The target is a bacterial DUF302 domain-containing protein.

Target sequence: MPALFLEDTSPKNLVATTAAFKESVKAAGWSVLGVTNMAGILSERGFTLHPVLIFDACSGRFSADLLSKDETRFVASMIPCRVAIYQTSTGKVIISRMNSVAMAGMVGGHAGTVIRKSGEEMEQIIQATLKKLEK

Starting binder sequence: MELLRELRPYFDRNTLQIAEQTFEAFADSDDDEQELYAETLLDFFSPRQIRQIVRALARVDDDDDRYYARRMRRILRRAFRRRRRRRRRRRR

Folding the sequences together gives this model.
């Protein structure tokens, strides 16, 4: 059974990892549409969490392909690609995301094909991020 | 560092750590990266918290940090205004 979530440990702190990820998204021609500071939101409600940011990243060309047709736009709730960057209780920084290849297989058809290509690009973005941080 | 002392009454430990990490990264980076770190700070903090950080940066007077604090303040204010202008255009 394939893993539902993919995670990688960053060699750098949360701020550096976040900045490198955003730069890699932009370099790939993608956009960060939104960032949710979940720990900050919950702190206002009295909950204490280690830091966790949730990024909504979008490729215009993949999104337009899927959303422009009635046959494929049912996947809209998976768009944009969601990536979390969080810090553990021991100080590790993790990049976490859904396994897009597994989801593509479950969706099938043209929508599945586009989701697979989109996921492969996001994995390349994340690997470029990690490679930059290794230097 | 002086920035952390100015912010401690207002922020919890994790929030202070993020502010410190961002300022340190900003001070070690080139002009393009400085803009990136200012934008990244906007991802971590609410508008209210950003205003508190801007005021704290203005009060930094340590010789080693003063230049970078004033530069970060200027860049951060510009990025903050850009983000608010995009919000207003979408509401029209």
């Amino acid at each position: 059974m394939p893993a539902l979530f993919l995670e990688d440990t960053s060699p750098k702190n949360l701020v550096a990892t976040t900045a490198a990820f955003k730069e890699s998204v932009k370099a790939a021609g993608w956009s960060v549409l939104g960032v949710t500071n979940m720990a900050g939101i919950l702190s206002e409600r009295g909950f204490t969490l280690h830091p966790v940011l949730i990024f909504d990243a979008c490729s215009g060309r993949f999104s337009a392909d899927l959303l422009s047709k009635d046959e494929t736009r049912f996947v809209a709730s998976m768009i944009p690609c969601r990536v979390a960057i969080y810090q553990t209780s021991t100080g590790k920084v993790i990049i976490s995301r859904m396994n897009s290849v597994a989801m593509a297989g479950m969706v099938g058809g043209h929508a599945g094909t586009v989701i697979r290509k989109s996921g492969e690009e996001m994995e390349q973005i994340i690997q470029a991020t990690l490679k930059k941080l290794e230097k | 560092m002086e920035l952390l002392r100015e912010l401690r009454p207002y922020f919890d430990r994790n929030t202070l750590q993020i502010a410190e990490q961002t300022f340190e990264a900003f001070a070690d980076s080139d002009d393009d990266e400085q803009e990136l770190y200012a934008e990244t700070l906007l991802d971590f903090f609410s508008p209210r918290q950003i205003r508190q950080i801007v005021r704290a940066l203005a009060r930094v007077d340590d010789d080693d940090d003063r230049y970078y604090a004033r530069r970060m303040r200027r860049i951060l204010r510009r990025a903050f205004r850009r983000r608010r202008r995009r919000r207003r255009r979408r509401r029209r």

All structures and binding outcomes described here are computed, and none has been measured.

## Round 1: Y10L and R77E

In the prediction, the binder mutations Y10L and R77E seem to hurt binding. Neither position, in helix 1 and helix 5 respectively, makes lasting contact with the target before or after, so the contacts do not explain the loss. The starting design remains the parent sequence.

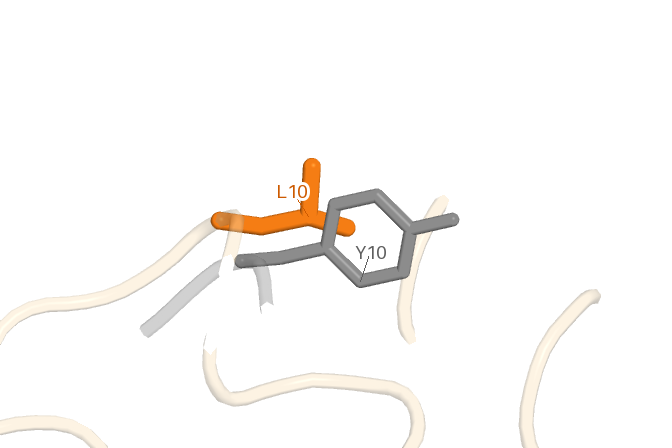
Y10L, with no target residue near enough to draw; close-ups show the old side chain in gray, the new one in orange and target residues in blue. Here and below, any dashes link polar atoms that lie close in one sampled model; some don't hold up in repeat predictions, and the text doesn't count them.

## Round 2: Q21M and E39W

After Q21M and E39W, the binder is predicted to bind far more loosely. In the parent sequence, Q21 in helix 2 lies against target N13 and V15, and E39 in helix 3 grazes target K22. The variant cannot be placed reliably on the target. Either the lost amide or the bulky tryptophan could be responsible.

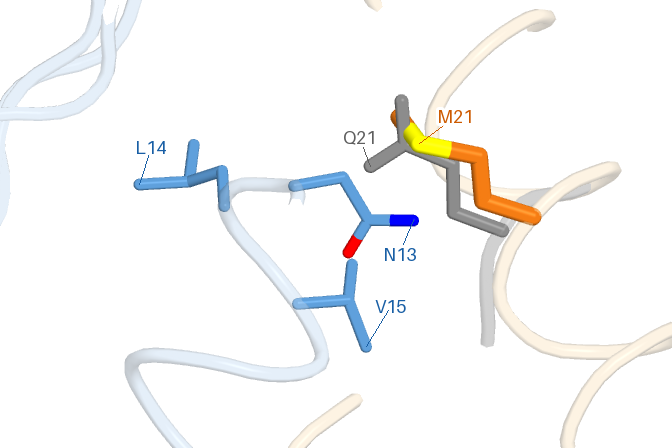
Q21M with target N13, L14 and V15.

## Round 3: L36F and F44M

Given L36F and F44M, both in helix 3, the binder is expected to bind much worse. Binder L36 rests on target A19, while F44 fits against target L14, V15, T18 and L53 and makes a backbone hydrogen bond to N37. No dependable binding mode emerges for the variant. Flexible methionine may cover this largely nonpolar patch less well than a ring, or F36 may crowd its site.

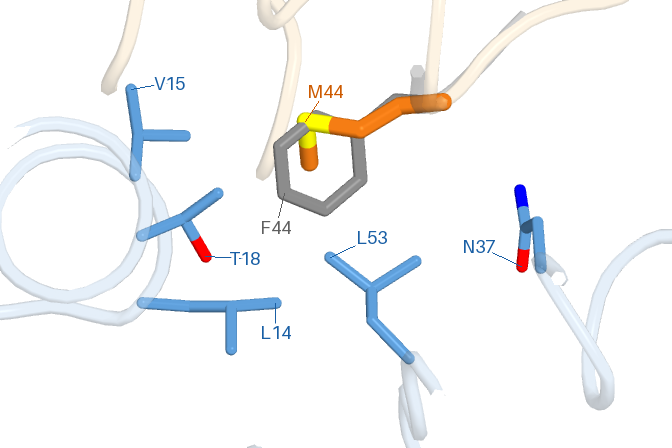
F44M with target L14, V15, T18, N37 and L53.

## Round 4: N14D and R84L

Swapped into the parent sequence, N14D and R84L boost predicted binding. Binder position 14, in helix 2, stays against target P51 but trades a hydrogen bond to the target L49 backbone for one to H50. Binder L36 also gains contact with target E23. Position 84 in helix 5 has no steady partner, so the pairing of a carboxylate with histidine is the likelier cause, though it is not isolated. Both mutations are carried forward.

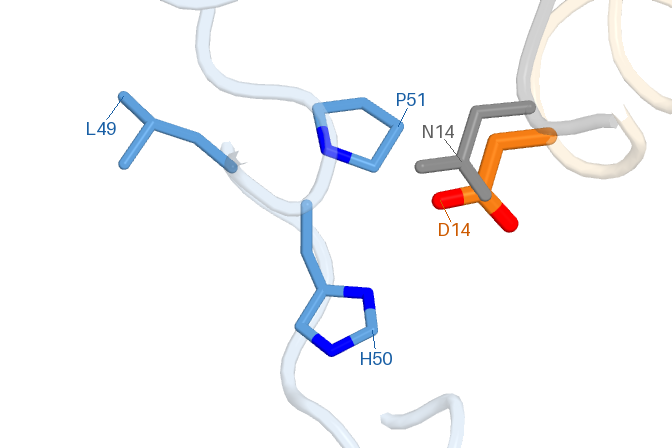
N14D with target L49, H50 and P51.

## Round 5: E39D and Y67R

In the presence of E39D and Y67R, modelled binding appears essentially unaffected. The shorter D39 turns a glancing contact with target K22 into a salt bridge, and binder I18 gains contact with target L14. Position 67 in helix 5 stays off the interface. An exposed salt bridge may barely repay the cost of shedding water. Neither mutation is kept.

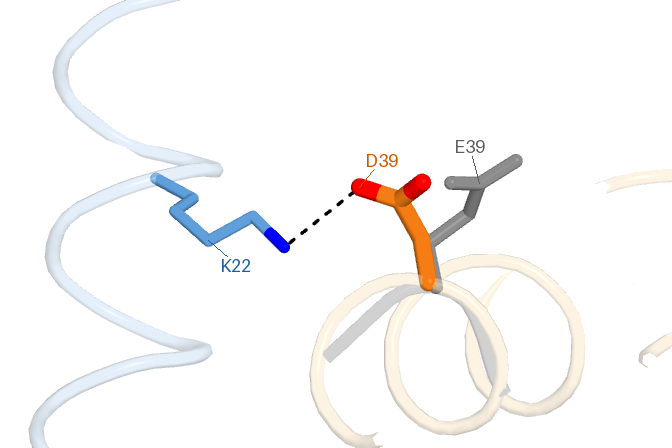
E39D with target K22.

## Round 6: E39Q and F44Q

The computed outcome of E39Q and F44Q for target engagement is a large loss. The variant has no reliable placement. Binder E39 only brushes target K22, whereas F44 covers target L14, T18 and L53, so a polar amide in place of the ring is the more probable cause.

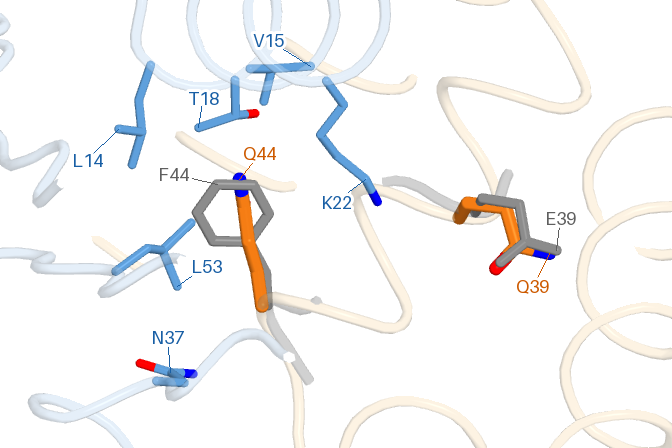
F44Q and E39Q with target L14, V15, T18, K22, N37 and L53.

## Round 7: T22S and L36A

The pair T22S and L36A seems to weaken predicted binding. Binder position 22 in helix 2 skims target V15 with either side chain, but A36 gives up leucine's contacts with target A19 and E23, plausibly because it is too short. Binder T40 also loses a hydrogen bond to target K22. New contacts from binder Q17, T40 and F44 to target Q87, A19 and V15, respectively, apparently do not compensate.

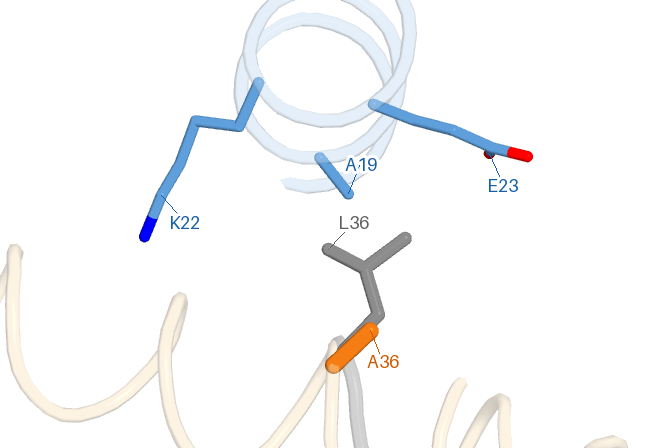
L36A with target A19, K22 and E23.

## Round 8: T22S and A25L

After T22S and A25L, the binder is expected to bind more tightly. In helix 2, L25 reaches target V15 and A16, where alanine makes no steady contact, while S22 remains marginal. Binder Q17 and Q21 gain hydrogen bonds to target Q87 and the V15 backbone, respectively, and binder I18 meets target L14. Binder Y37 leaves target V15, and T40 loses its bond to target K22. The added nonpolar contact from leucine probably drives the gain. Both mutations enter the parent sequence.

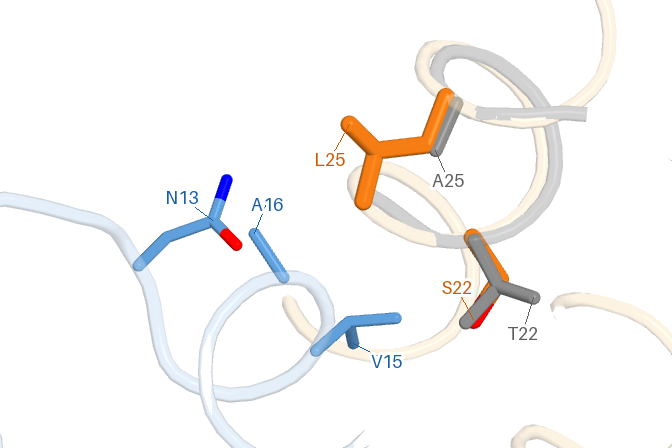
A25L and T22S with target N13, V15 and A16.

## Round 9: D14F and D43Q

If the binder receives D14F and D43Q, it is predicted to bind far worse. F14 spreads over target T48, L49, H50 and P51 but loses the hydrogen bond to H50. In helix 3, Q43 still touches target K22 and V35 but lacks the charge for aspartate's salt bridge to K22. Binder Q21 lets go of target V15, although binder D12 gains a hydrogen bond to target S43. Broader contact seems a poor substitute for the lost polar pairings.

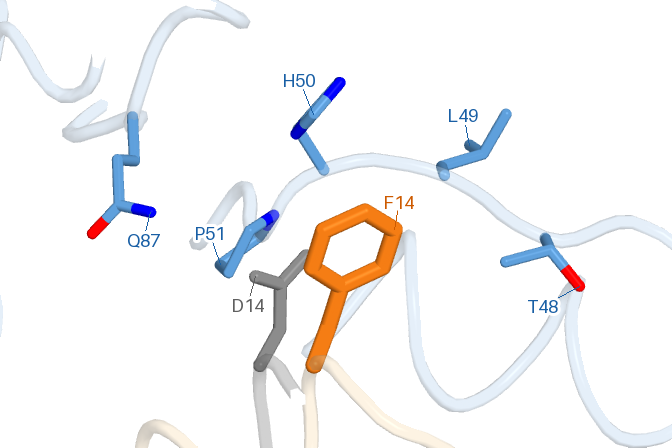
D14F with target T48, L49, H50, P51 and Q87.

## Round 10: Q21M, S22I and L25K

Introduced together, Q21M, S22I and L25K severely impair modelled binding. All three positions adjoin target V15 in the parent sequence, and the variant finds no convincing placement. Methionine cannot reproduce glutamine's side-chain hydrogen bonding, isoleucine adds bulk, and lysine brings charge to nonpolar target V15 and A16. Any of these could contribute.

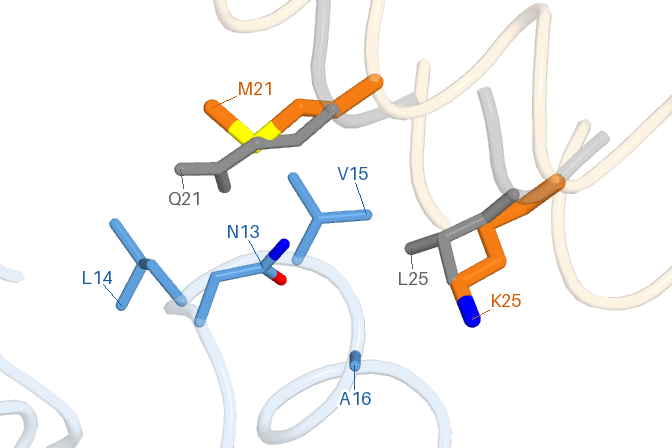
Q21M and L25K with target N13, L14, V15 and A16.

## Round 11: L25I and L36Q

With L25I and L36Q present, predicted binding appears greatly diminished. I25 retains contact with target V15 and A16, but Q36 leaves target A19 and only grazes E23. Binder Q21 also loses its hydrogen bond to the target V15 backbone. As in round 7, lost packing at position 36 is a likely cause, though isoleucine's different branching may matter too.

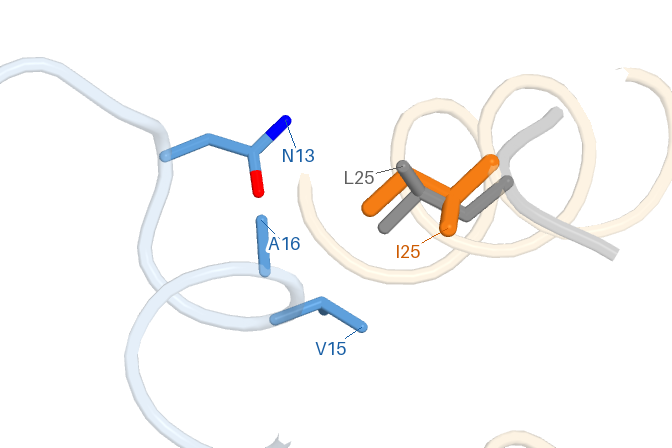
L25I with target N13, V15 and A16.

## Round 12: Q17R and F44A

The predicted result of Q17R and F44A is a steep drop in target engagement. Alanine removes the ring that covers the target patch around L14 and L53, and arginine replaces the helix 2 glutamine bonded to target Q87. The missing ring is the stronger suspect, but the variant's placement is too uncertain to assign contacts.

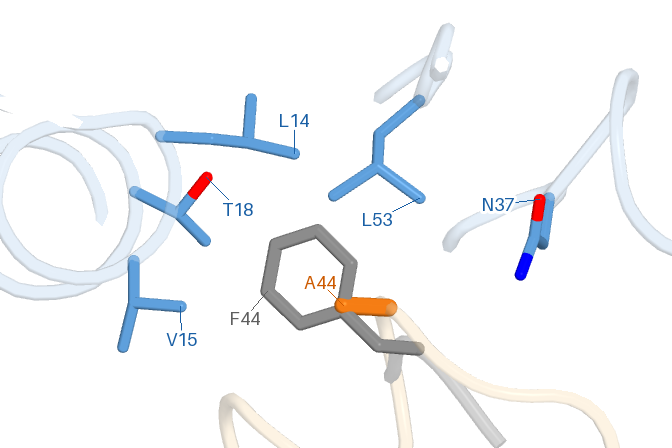
F44A with target L14, V15, T18, N37 and L53.

## Round 13: Q21N and D43E

Taken together, Q21N and D43E seem to matter little for computed binding. E43 preserves the salt bridge with target K22 and the contact with V35, suggesting that charge counts for more than length here. The shorter N21 keeps target N13 but loses V15, including the backbone hydrogen bond, and binder Q17 loses its bond to target Q87. Those bonds thus appear dispensable in this setting. The parent sequence is unchanged.

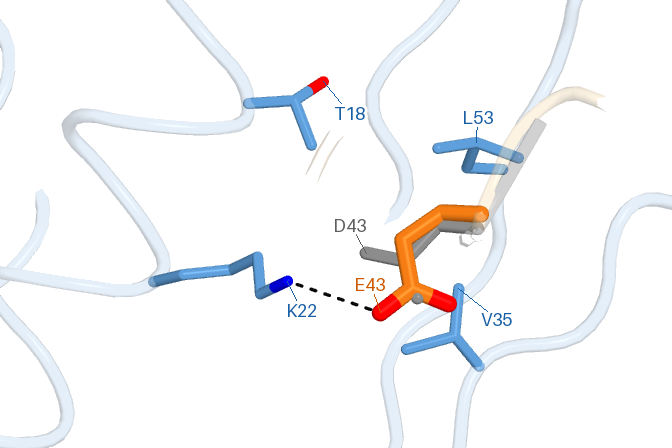
D43E with target T18, K22, V35 and L53.

## Round 14: Q21R and L25I

After Q21R and L25I, the modelled binder holds the target much more loosely. Both positions lose target V15: R21 merely brushes target N13, and I25 skims N13 and A16. Binder I18 also separates from target L14. Because I25 stays packed in round 11, the long, charged arginine may be what disturbs helix 2.

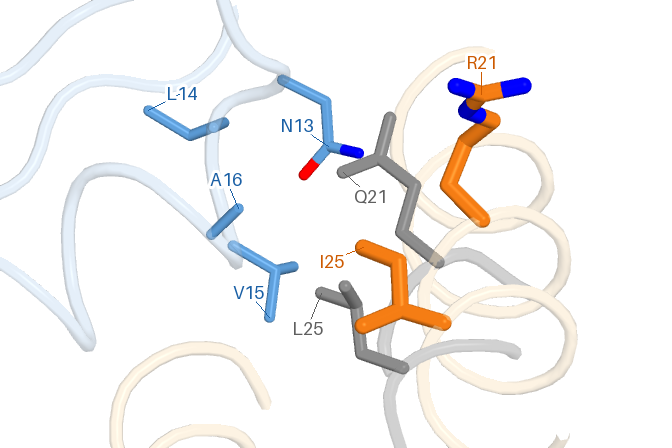
Q21R and L25I with target N13, L14, V15 and A16.

## Round 15: L25F and F44Q

A binder given L25F and F44Q is expected to bind the target far less well. Q44 keeps the backbone hydrogen bond to target N37 and contact with V15, but loses L14, T18 and L53. F25 extends its contacts to target A19, which binder L36 vacates. Binder Y37 gains a hydrogen bond to target E23, while Q21 loses its bond to target V15. The additions apparently cannot offset the uncovered nonpolar patch.

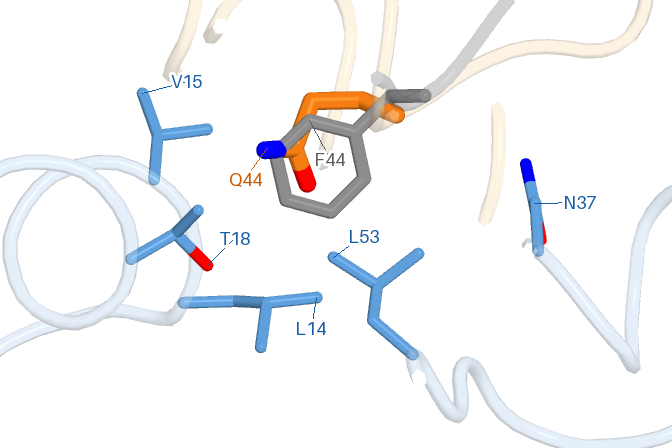
F44Q with target L14, V15, T18, N37 and L53.

## Round 16: Q21I and E39S

Placed in the parent sequence, Q21I and E39S impair predicted binding. I21 still lies against target N13 and V15, without the hydrogen bond, and position 39 remains marginal to target K22. Binder D14 and Q17 lose their hydrogen bonds to target H50 and Q87, and binder I18 loses target L14. Given round 13, this wider loosening of helix 2 is a likelier explanation than the missing bond at position 21 alone.

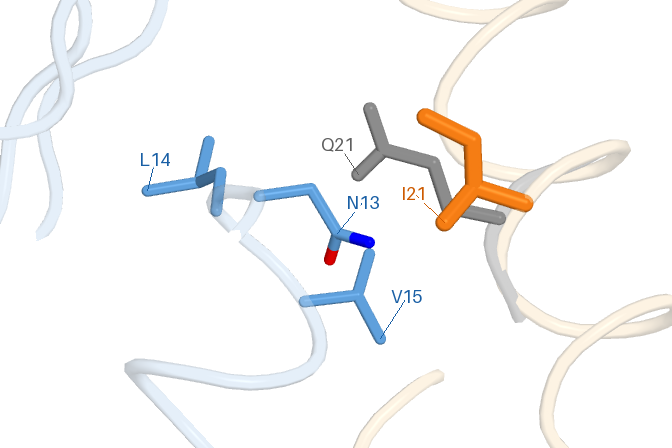
Q21I with target N13, L14 and V15.

## Round 17: E2Q, D28A and E33K

In the presence of E2Q, D28A and E33K, computed binding appears enhanced. In helix 3, K33 forms a salt bridge with target E23, where the like-charged glutamate has no steady contact. Binder T40 also regains its hydrogen bond to target K22. Positions 2 and 28, in helices 1 and 2, stay off the interface. The new charge pair probably helps, although the overall reduction in negative charge may also contribute. All three mutations are carried forward.

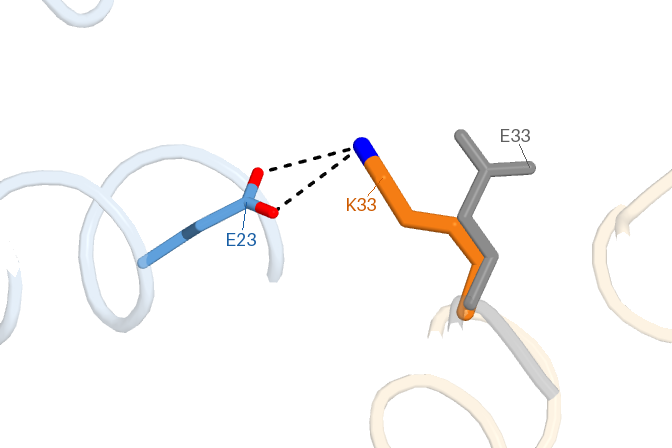
E33K with target E23.

## Round 18: D14N, Q21I and F44D

The modelled outcome of D14N, Q21I and F44D is a large loss of binding. The mutations replace the binder residues hydrogen-bonded to target H50 and V15 and put a carboxylate at the position facing target L14 and L53. Burying that charge would probably be costly, but no trustworthy complex emerges to show it.

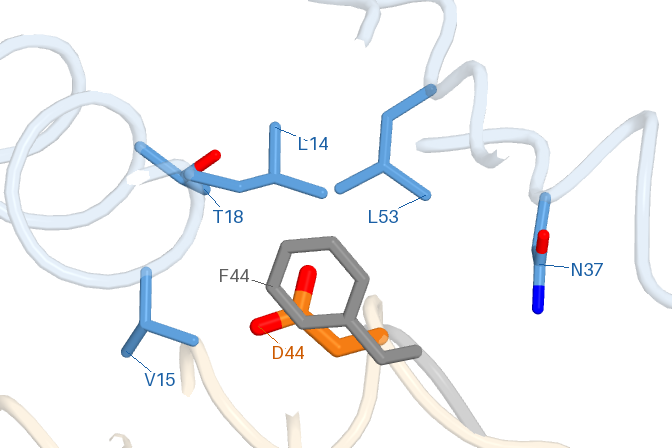
F44D, with the variant overlaid on the earlier design's pose, beside target L14, V15, T18, N37 and L53.

## Round 19: D14N, L36A and F44Q

In the prediction, D14N, L36A and F44Q seem to hurt binding badly. The variant gives up the acid beside target H50, the leucine on target A19 and E23, and the ring on the nonpolar patch. It cannot be placed with confidence, and each mutation's share is unresolved.

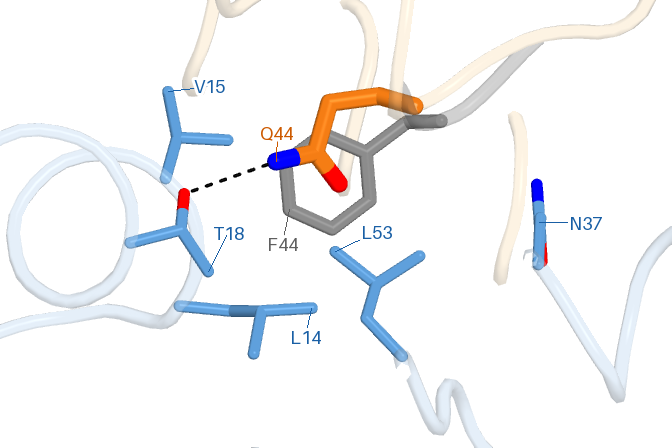
F44Q with target L14, V15, T18, N37 and L53.

## Final design and target preferences

The best design is the round 17 variant, which carries E2Q, N14D, T22S, A25L, D28A, E33K and R84L. It is predicted to bind far better than the starting design, and its interface is modelled with confidence.

Final binder sequence: MQLLRELRPYFDRDTLQIAEQSFELFAASDDDKQELYAETLLDFFSPRQIRQIVRALARVDDDDDRYYARRMRRILRRAFRRRLRRRRRRRR

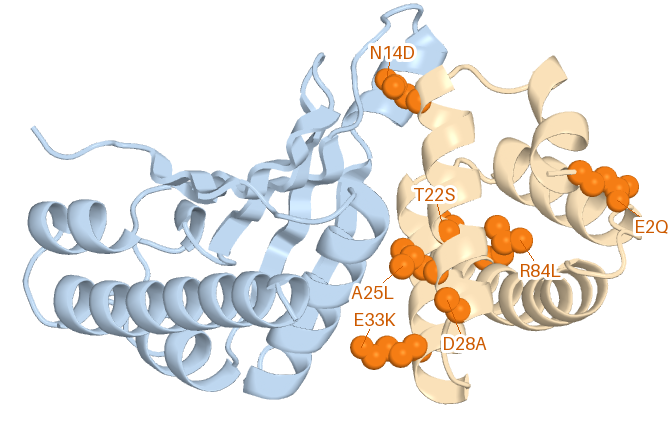
The whole final complex, with the target in pale blue, the binder in pale orange and side chains that differ from the start as orange spheres.

The predictions favor a nonpolar core presented by binder helices 2 and 3: F44 on target L14, V15, T18 and L53, L25 on target V15 and A16, and L36 on target A19 and E23, supported by binder I18, Y37 and T40. Around it, they favor aspartate at 14 for target H50, an amide at 21 beside target N13, lysine at 33 for target E23, and either acid at 43 for target K22.

Because the mutations come in groups, these preferences are inferences. Every variant that replaces F44 fares far worse in the predictions. They also disfavor variants with alanine, glutamine or phenylalanine at 36, those with methionine, isoleucine or arginine at 21, those that exchange L25 for isoleucine, lysine or phenylalanine, and the joint removal of the acids at 14 and 43.